The target is a Pedobacter protein annotated as deoxyuridine 5'-triphosphate nucleotidohydrolase: MKINISNSFLGLMLMLAVASCKTRKQTVKVPVNADSTATMVNKKSENLELLKSKDVGFNTLSLKGKARLEFNGKEDNASINLRMKKDEVIWLSITGFAGIEGARVRITPDSIQVLNRLQGVYLNKPFSYIYNYGSRQLNFKTLQSILLGNTISDFMSAGSDLELEAGNWVLSGKRGDLGYRLLFNTLLKTEVNNLSDLKSGQALKVTYGDYQQIDATLYPTTVAISTMSGTKKVAIDLDFSKIERNLPLDFPFNVPKKYEVLN

The starting design is a nanobody: DVQLVESGGGLVQPGGSLRLSCAASESISSRGYAAWYRQGPGEQRELVAVILADGSTGYADSVKGRFTISRDNAKNMVYLLMSNLRPEDTAVYYCNRGGGGPWGQGTQVTVSS

The two are predicted to dock like this:
Amino acid sequence: MKINISNSFLGLMLMLAVASCKTRKQTVKVPVNADSTATMVNKKSENLELLKSKDVGFNTLSLKGKARLEFNGKEDNASINLRMKKDEVIWLSITGFAGIEGARVRITPDSIQVLNRLQGVYLNKPFSYIYNYGSRQLNFKTLQSILLGNTISDFMSAGSDLELEAGNWVLSGKRGDLGYRLLFNTLLKTEVNNLSDLKSGQALKVTYGDYQQIDATLYPTTVAISTMSGTKKVAIDLDFSKIERNLPLDFPFNVPKKYEVLN
Amino acid sequence: DVQLVESGGGLVQPGGSLRLSCAASESISSRGYAAWYRQGPGEQRELVAVILADGSTGYADSVKGRFTISRDNAKNMVYLLMSNLRPEDTAVYYCNRGGGGPWGQGTQVTVSS
Repeated sequence: MKINISNSFLGLMLMLAVASCKTRKQTVKVPVNADSTATMVNKKSENLELLKSKDVGFNTLSLKGKARLEFNGKEDNASINLRMKKDEVIWLSITGFAGIEGARVRITPDSIQVLNRLQGVYLNKPFSYIYNYGSRQLNFKTLQSILLGNTISDFMSAGSDLELEAGNWVLSGKRGDLGYRLLFNTLLKTEVNNLSDLKSGQALKVTYGDYQQIDATLYPTTVAISTMSGTKKVAIDLDFSKIERNLPLDFPFNVPKKYEVLN
Repeated sequence: DVQLVESGGGLVQPGGSLRLSCAASESISSRGYAAWYRQGPGEQRELVAVILADGSTGYADSVKGRFTISRDNAKNMVYLLMSNLRPEDTAVYYCNRGGGGPWGQGTQVTVSS
């Protein structure tokens, strides 16, 4: 088995901010009288708030597990340690054979840092670097929510369509050039998140499963991420075996002096 | 492509030591990782040790504490010092550099009383 977590993972973390798929128009609304319209809007607002109420809340979060990474048909397996401090930092350590860290990623609202230990390369860019590859609607808070299967607050508004399809809630709409369609399961947790960038044509699909209760909150322990940009296909399958909330965490990021800096 | 040549194998008694060497036929970037693999009779090739460009090392549980990987970037060499050898360490040992270059012929290590 080759240890090659380098450029594939760098591209993947950047590509999580972009999507490629044509947004479809949603269903035709049935005309109703004014009283029925006001009642439906109030019920829609209550249903949106109910969905948001199921979000994972945290100050800090540590998720440990395994990842299967596939880039253009080439598969790699790794251990993953994902750490988050709400609205401040997303930190990721990717470990291959024998506990050797192959890559480390640190994302803040202002910056993206990637340390590729397998190739001895360091990337340090402002967070806005992601916007060069996709939608400005995929900010730090959105990325945070996508990793946890949480609702995305910008999509939880009256302007989105919220419909029942075969007994499951579906939220859809667009914000600027970003189209979205989210399917919720019977526990009111996100099952599928489809994001598309209408301008670039990029798509992101995230499937969440194996929800487990920790404290009073349901956490997805499986997260399958797939994206396509042009002819490149990237897939990540995450399987978290340990989730710890609100414990003290560090987010260390030290760059060895011999690394080539990519600007 | 860069050709890798392993050497230093041989016959040794249990508890003995060997030092394996890996030389590249051409100079290659020292920023990539280097690794030693082994393949026992009827077994699949397994990773036993890795060293990163920054000097960080990792080992399979079966060899941890007994094997030491090192590199000399000036000489473009990678080494595996094997101590306290056991019969189950018997295998052909291969080195690999930079994430998937071609395999060499390997060097045989036989641990037998």

Residues are numbered sequentially along each chain, not by an antibody scheme. All structures and binding effects here come from computation rather than measurement.

The binder's L47, V50, L52 and A60 cover a hydrophobic patch formed by target F97 and I100. Binder D54 forms a salt bridge with target R117 and a hydrogen bond with Y259. In CDR1, R31 pairs with target E260, while Y33 rests against target L118, their backbones hydrogen-bonded.

## Positions 56 and 57

Problem: Binder S56 and T57, in CDR2, only graze target I100. Should we expect S56D with T57E to boost binding?

Solution: Yes, a boost is predicted, and both substitutions are kept. D56 forms a salt bridge with target R117, while E57 still just brushes I100. The charge pairing is a plausible cause, though neither substitution is tested alone.

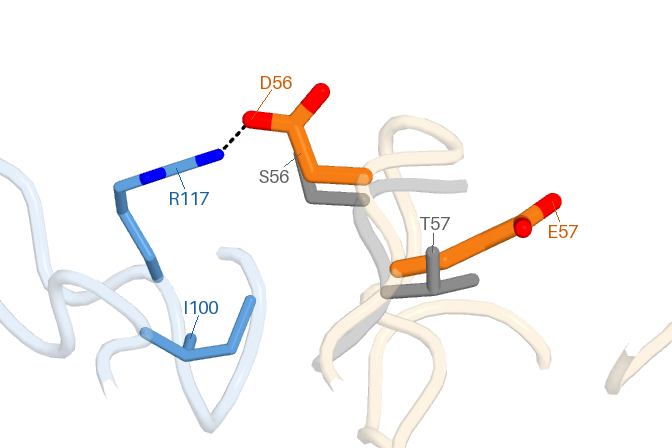
S56D and T57E near target I100 and R117, with old side chains gray, new ones orange and target residues blue. The close-ups each come from a single predicted structure, whose polar contacts are dashed; the text follows the consensus of the predictions, so the two can differ.

## Positions 52 and 99

Problem: Binder L52 lies against target I100 and R117, and G99 in CDR3 skims target Q119. Does L52A with G99K disrupt association?

Solution: Yes, severe disruption is predicted, and the variant is discarded. It has no reliable modelled placement. Alanine may leave a hydrophobic gap, or lysine may be unwelcome near the target's positive K2.

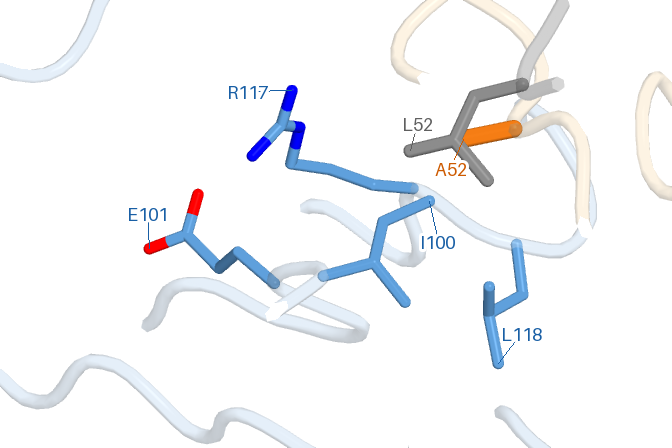
L52A beside target I100, E101, R117 and L118.

## Position 58

Problem: Binder G58, in CDR2, lightly touches target A98 and I100. Is the G58F variant worse at binding than the best design so far?

Solution: No, they are predicted to be comparable, so glycine stays. The ring settles against target I100, and binder Y33 and L47 gain contact with target F97 and A98, respectively. There seems to be room here, but little reward for filling it.

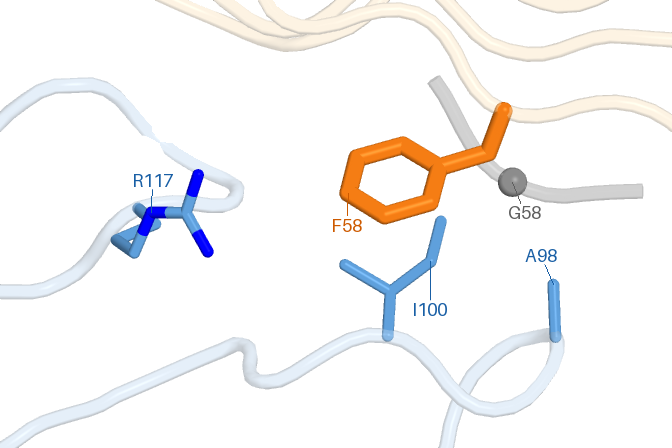
G58F with target A98, I100 and R117.

## Positions 54 and 59

Problem: Binder D54 pairs with target R117, hydrogen-bonds to Y259 and touches P256. Binder Y59 grazes target A98. Is D54W with Y59M harmful or helpful?

Solution: Very harmful, by prediction, and neither is kept. No trustworthy complex emerges. Replacing a well-paired carboxylate with a bulky, neutral ring is the likelier cause, although Y59M may contribute.

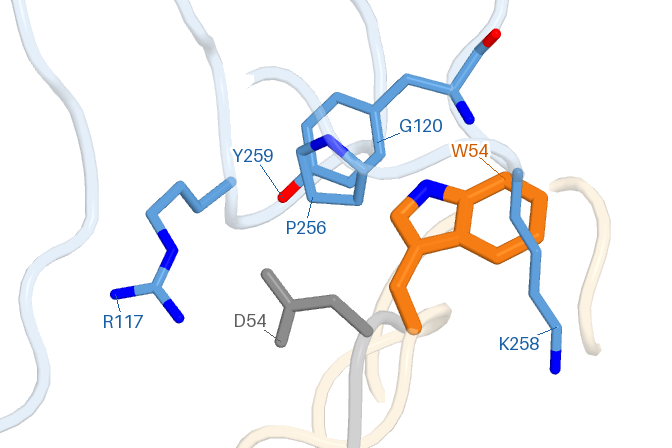
D54W, laid onto the earlier design's pose, near target R117, P256, K258 and Y259.

## Position 99

Problem: Binder G99 makes only glancing contact with target Q119. Can G99I be regarded as beneficial for engaging the target?

Solution: No, it is predicted to be strongly detrimental and is dropped. Isoleucine reaches target K2, I3 and L118, so the new contacts do not explain the decline. Its branching next to the backbone may strain this glycine-rich loop.

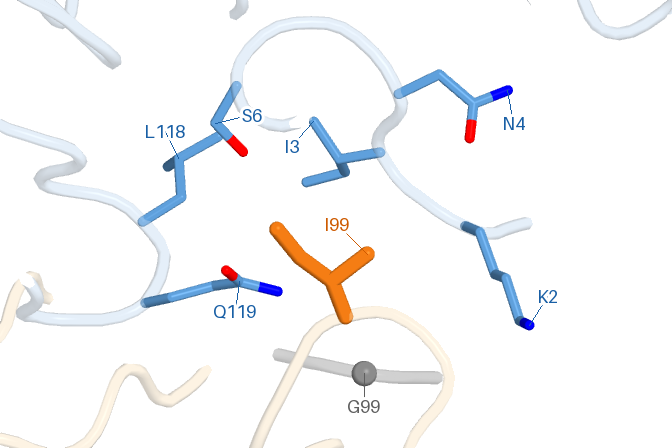
G99I among target K2, I3, L118 and Q119.

## Position 30

Problem: Binder S30, in CDR1, has no lasting contact with the target. Does S30N impair binding?

Solution: No, it improves predicted binding and joins the best design so far. N30 also stays clear of the target, so contacts offer no explanation. An effect on the loop's shape is possible.

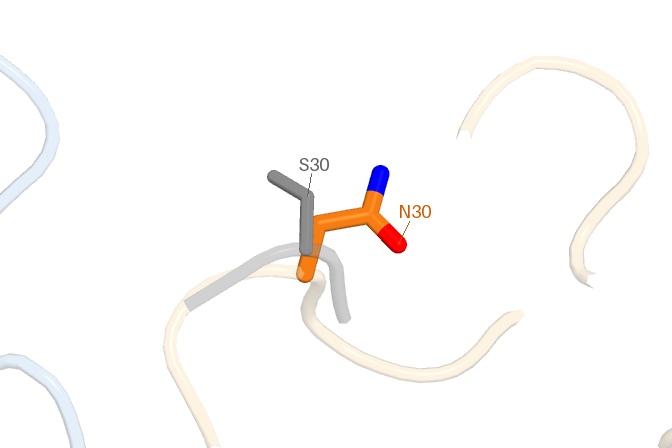
S30N, with no target residue close enough to be drawn.

## Position 53

Problem: Binder A53, in CDR2, just reaches target K258. Should we expect A53W to boost binding?

Solution: No, expect a decline, so alanine stays. W53 lies against target K258, Y259 and L262 and makes a backbone hydrogen bond with K258, while binder Y33 gains contact with target F97. These additions leave the decline unexplained, though fitting so large a ring may carry a cost.

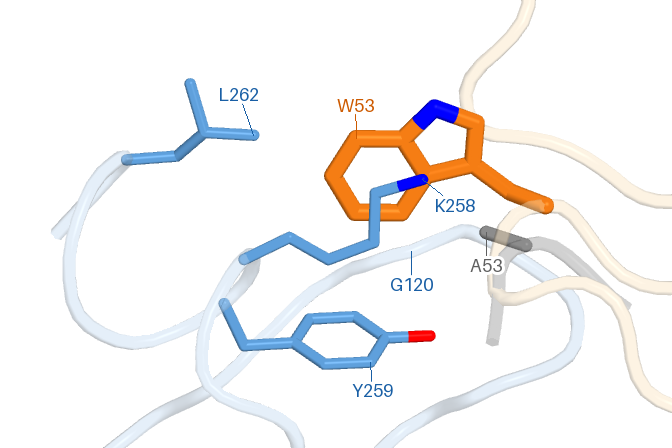
A53W beside target K258, Y259 and L262.

## Positions 50, 53 and 100

Problem: Binder V50 now only brushes target I3, F97 and I100. Binder A53 grazes target K258, and binder G100 has no steady partner. Do V50L, A53S and G100N together disrupt association?

Solution: No, association is predicted to improve, and all three are carried forward. L50 sits firmly against target I3, F97 and I100. S53 skims target G120, K258 and Y259, N100 skims target K2, and binder G98 gains a backbone hydrogen bond to target Q119. Leucine's longer reach plausibly fills the hydrophobic patch better, but the credit belongs to the set.

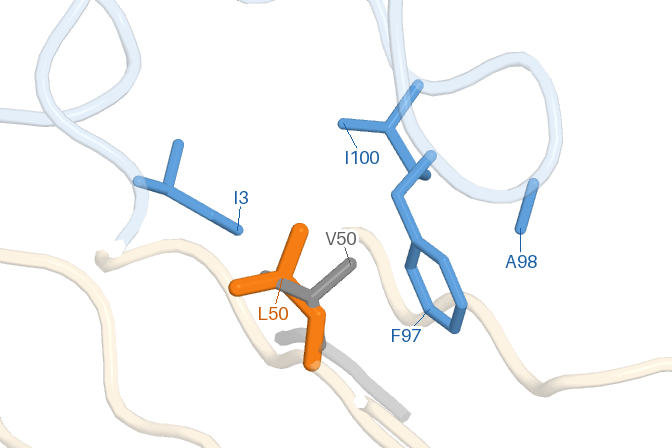
V50L with target I3, F97, A98 and I100.

## Positions 33 and 56

Problem: Binder Y33 now rests on target I3 and L118 and hydrogen-bonds to the backbone of each. Binder D56 pairs with target R117. Is the variant with Y33D and D56N worse at binding than the best design so far?

Solution: Yes, it is predicted to be far worse and is set aside. Its position on the target is uncertain. Aspartate probably suits the hydrophobic surroundings of Y33 poorly, and D56N removes a complementary charge as well.

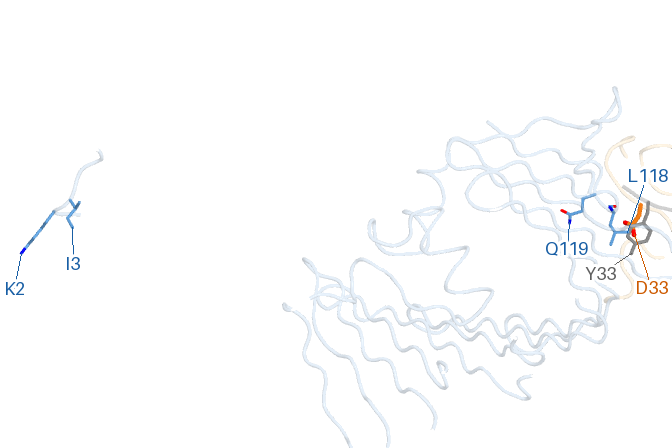
Y33D near target K2, I3, L118 and Q119.

## Positions 31 and 99

Problem: Binder R31 forms a salt bridge with target E260 and a backbone hydrogen bond with target G120. Binder G99 grazes target K2 and I3. Is R31H with G99Y harmful or helpful?

Solution: Neither, apparently: predicted binding is about the same, and the pair is not adopted. H31 keeps the G120 bond, touches E260 and hydrogen-bonds to the backbone of target K258, perhaps offsetting the lost salt bridge. Y99 merely brushes target K2, so bulk at 99 can evidently be tolerated.

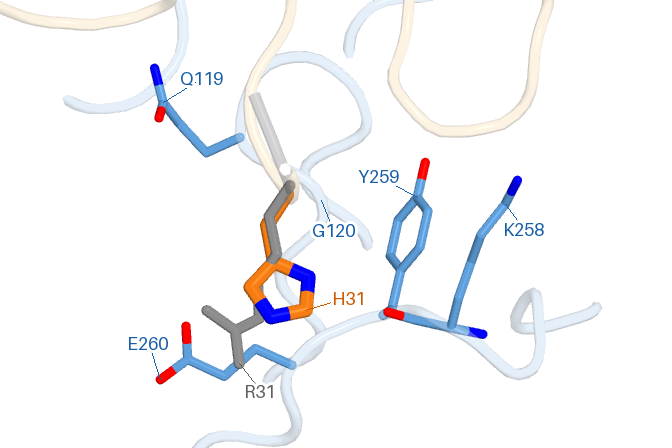
R31H with target G120, K258 and E260.

## Positions 32, 50 and 58

Problem: Binder G32 skims target L118 and Q119, L50 presses on target I3, F97 and I100, and G58 grazes target F97, A98 and I100. Can G32S, L50P and G58N together be regarded as beneficial?

Solution: No, they are predicted to be highly detrimental and are discarded. S32 hydrogen-bonds to target Q119, N58 bonds to the backbone of target A98, and binder R31 gains contacts. P50 still meets F97 and I100, but positions 33, 47 and 50 all lose target I3. Proline may distort its strand and loosen this cluster, though its effect is not isolated.

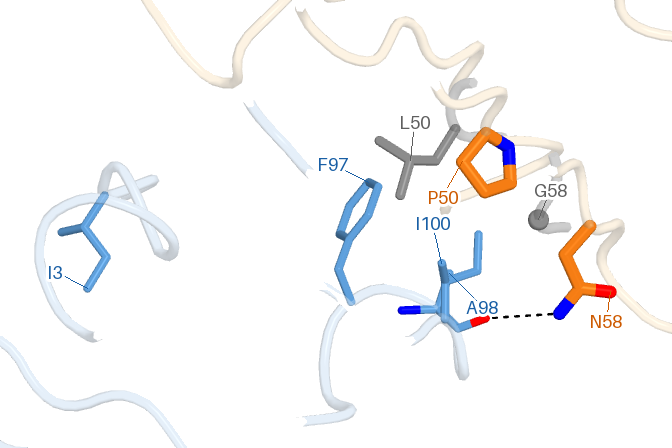
L50P and G58N near target I3, F97, A98 and I100.

## Positions 31, 50 and 53

Problem: Binder R31 holds target G120 and E260, L50 fills the patch at target I3, F97 and I100, and S53 skims target G120, K258 and Y259. Do R31G, L50Y and S53T together impair binding?

Solution: Yes, predicted binding is badly impaired, and none is kept. The model finds no dependable arrangement. Tyrosine may overfill the patch and glycine may slacken CDR1, but the causes cannot be separated.

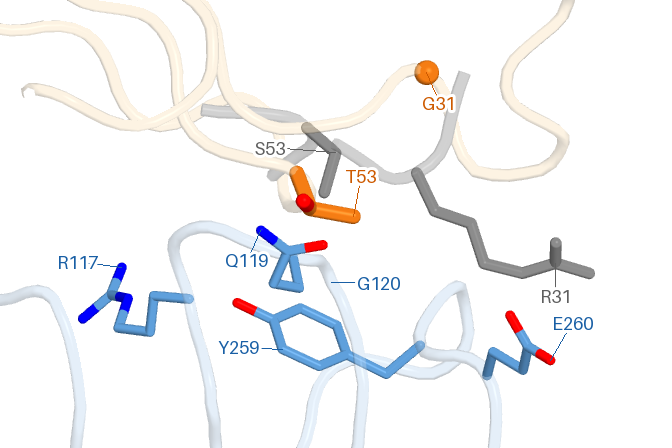
S53T and R31G near target R117, G120, Y259 and E260.

## Positions 57, 96 and 99

Problem: Binder E57 grazes target I100, N96 lies against target K2, and G99 brushes target K2 and I3. Should we expect E57Y, N96Q and G99M together to boost binding?

Solution: No, expect little change, so the best design so far stands. Y57 remains marginal to target I100, and neither Q96 nor M99 holds a steady contact. The charge at 57 and the side-chain contact at 96 appear dispensable.

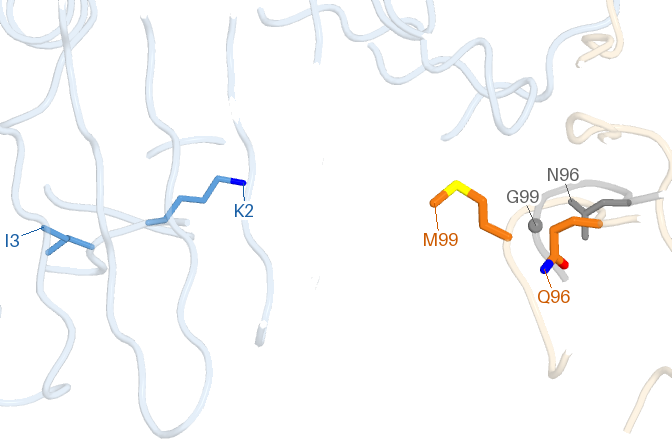
N96Q and G99M near target K2 and I3.

## Positions 31 and 102

Problem: Binder R31 bonds with target G120 and E260, while P102 in CDR3 lightly touches target K2. Does R31N with P102Q disrupt association?

Solution: No, predicted association is essentially unaffected, and the variant is not adopted. N31 keeps the G120 backbone bond and hydrogen-bonds to E260, suggesting that a neutral polar residue suffices. Q102 has no stable partner. Binder Y33 loses its bond to target I3, N96 its contact with K2, and G98 its bond to Q119, at little apparent cost.

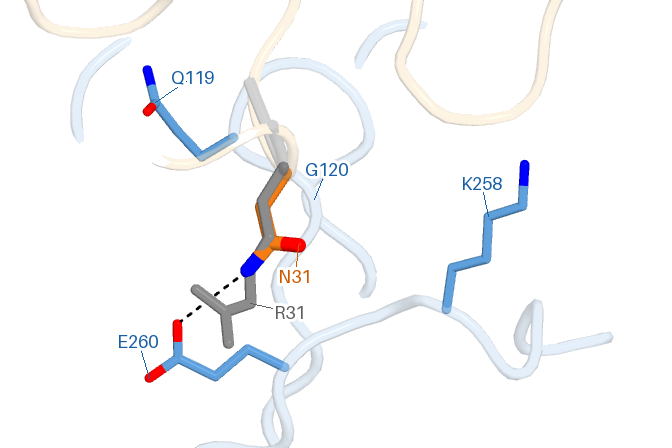
R31N with target G120, K258 and E260.

## Position 33

Problem: Binder Y33 spans target I3 and L118, hydrogen-bonding to both backbones. Is the Y33T variant worse at binding than the best design so far?

Solution: Yes, it is predicted to be worse, so tyrosine stays. T33 hydrogen-bonds to the backbone of L118, but the ring's packing and the I3 bond are gone. Binder N96, G101 and W103 also lose target K2. The long aromatic side chain probably helps hold the target's N-terminus in place.

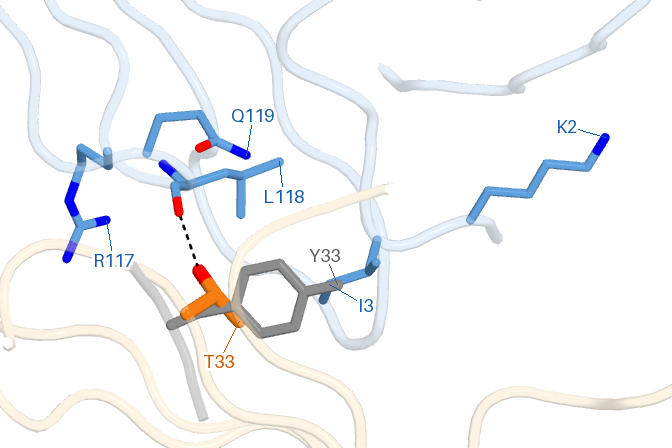
Y33T beside target K2, I3 and L118.

## Positions 50, 56 and 99

Problem: Binder L50 contacts target I3, F97 and I100, D56 pairs with target R117, and G99 grazes target K2 and I3. Are L50V, D56R and G99S together harmful or helpful?

Solution: Harmful, according to the prediction, and they are dropped. V50 no longer reaches target I100, R56 puts positive charge beside target R117, and S99 meets target N4. Binder D54 and G98 lose their bonds to target Y259 and Q119, respectively. Repulsion and thinner packing are both plausible causes.

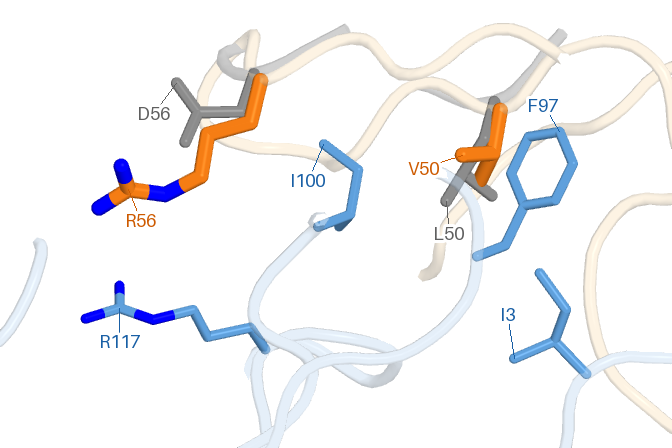
L50V and D56R with target I3, F97, I100 and R117.

## Positions 56 and 102

Problem: Binder D56 forms a salt bridge with target R117, and P102 skims target K2. Can D56S with P102Y be regarded as beneficial?

Solution: No, the pair is predicted to be inconsequential and is not kept. S56 only grazes target I100, and Y102 finds no steady partner. Binder D54 loses its bond to target Y259, and N96 loses target K2. The salt bridge at 56 seems optional in this setting, perhaps because D54 still pairs with R117.

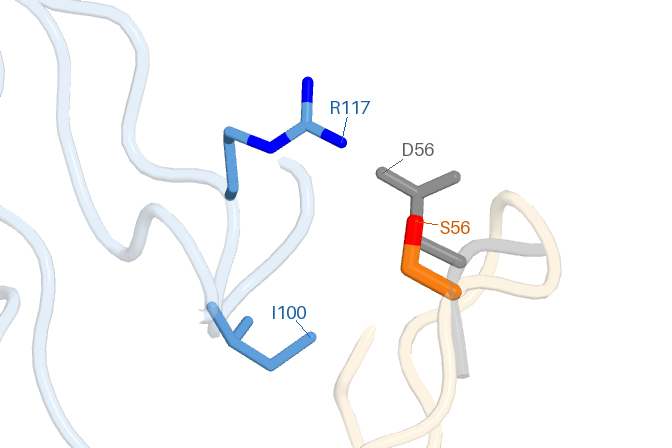
D56S near target I100 and R117.

## What the target favors

The best design overall carries S30N, V50L, A53S, S56D, T57E and G100N: DVQLVESGGGLVQPGGSLRLSCAASESISNRGYAAWYRQGPGEQRELVALILSDGDEGYADSVKGRFTISRDNAKNMVYLLMSNLRPEDTAVYYCNRGGNGPWGQGTQVTVSS

Its predicted binding is far better than that of the start, and its interface is modelled with confidence.

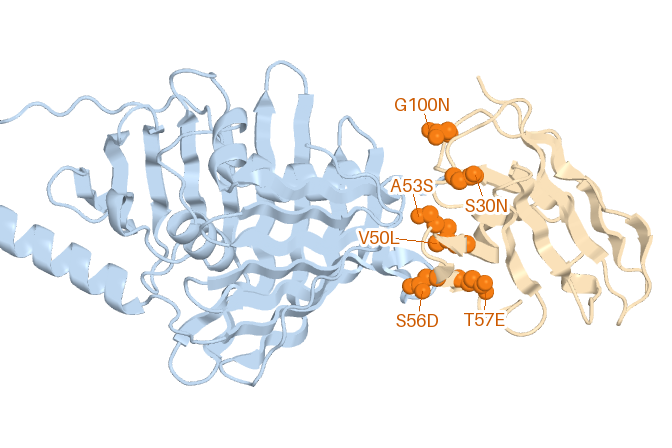
The final complex, with the target pale blue, the binder pale orange and side chains that differ from the start as orange spheres.

The predictions favor hydrophobic cover for target I3, F97, I100 and L118, supplied by leucines at binder 47, 50 and 52 and tyrosine at 33. Y33 has the most direct support, since replacing it alone weakens predicted binding. Beside target R117, they favor aspartate at binder 54 and accept aspartate or serine at 56. Binder 31 can be arginine, histidine or asparagine, each preserving the backbone bond to target G120 and some contact with E260. Binder Y37, N96, G101 and W103 meet the target's N-terminus, though N96 appears replaceable.

The predictions disfavor tryptophan at binder 53, isoleucine at 99 and threonine at 33. On evidence from combined substitutions only, they also warn against aspartate at 33, proline or tyrosine at 50, alanine at 52, tryptophan at 54 and arginine at 56. Extra contacts alone do not ensure better predicted binding to this target.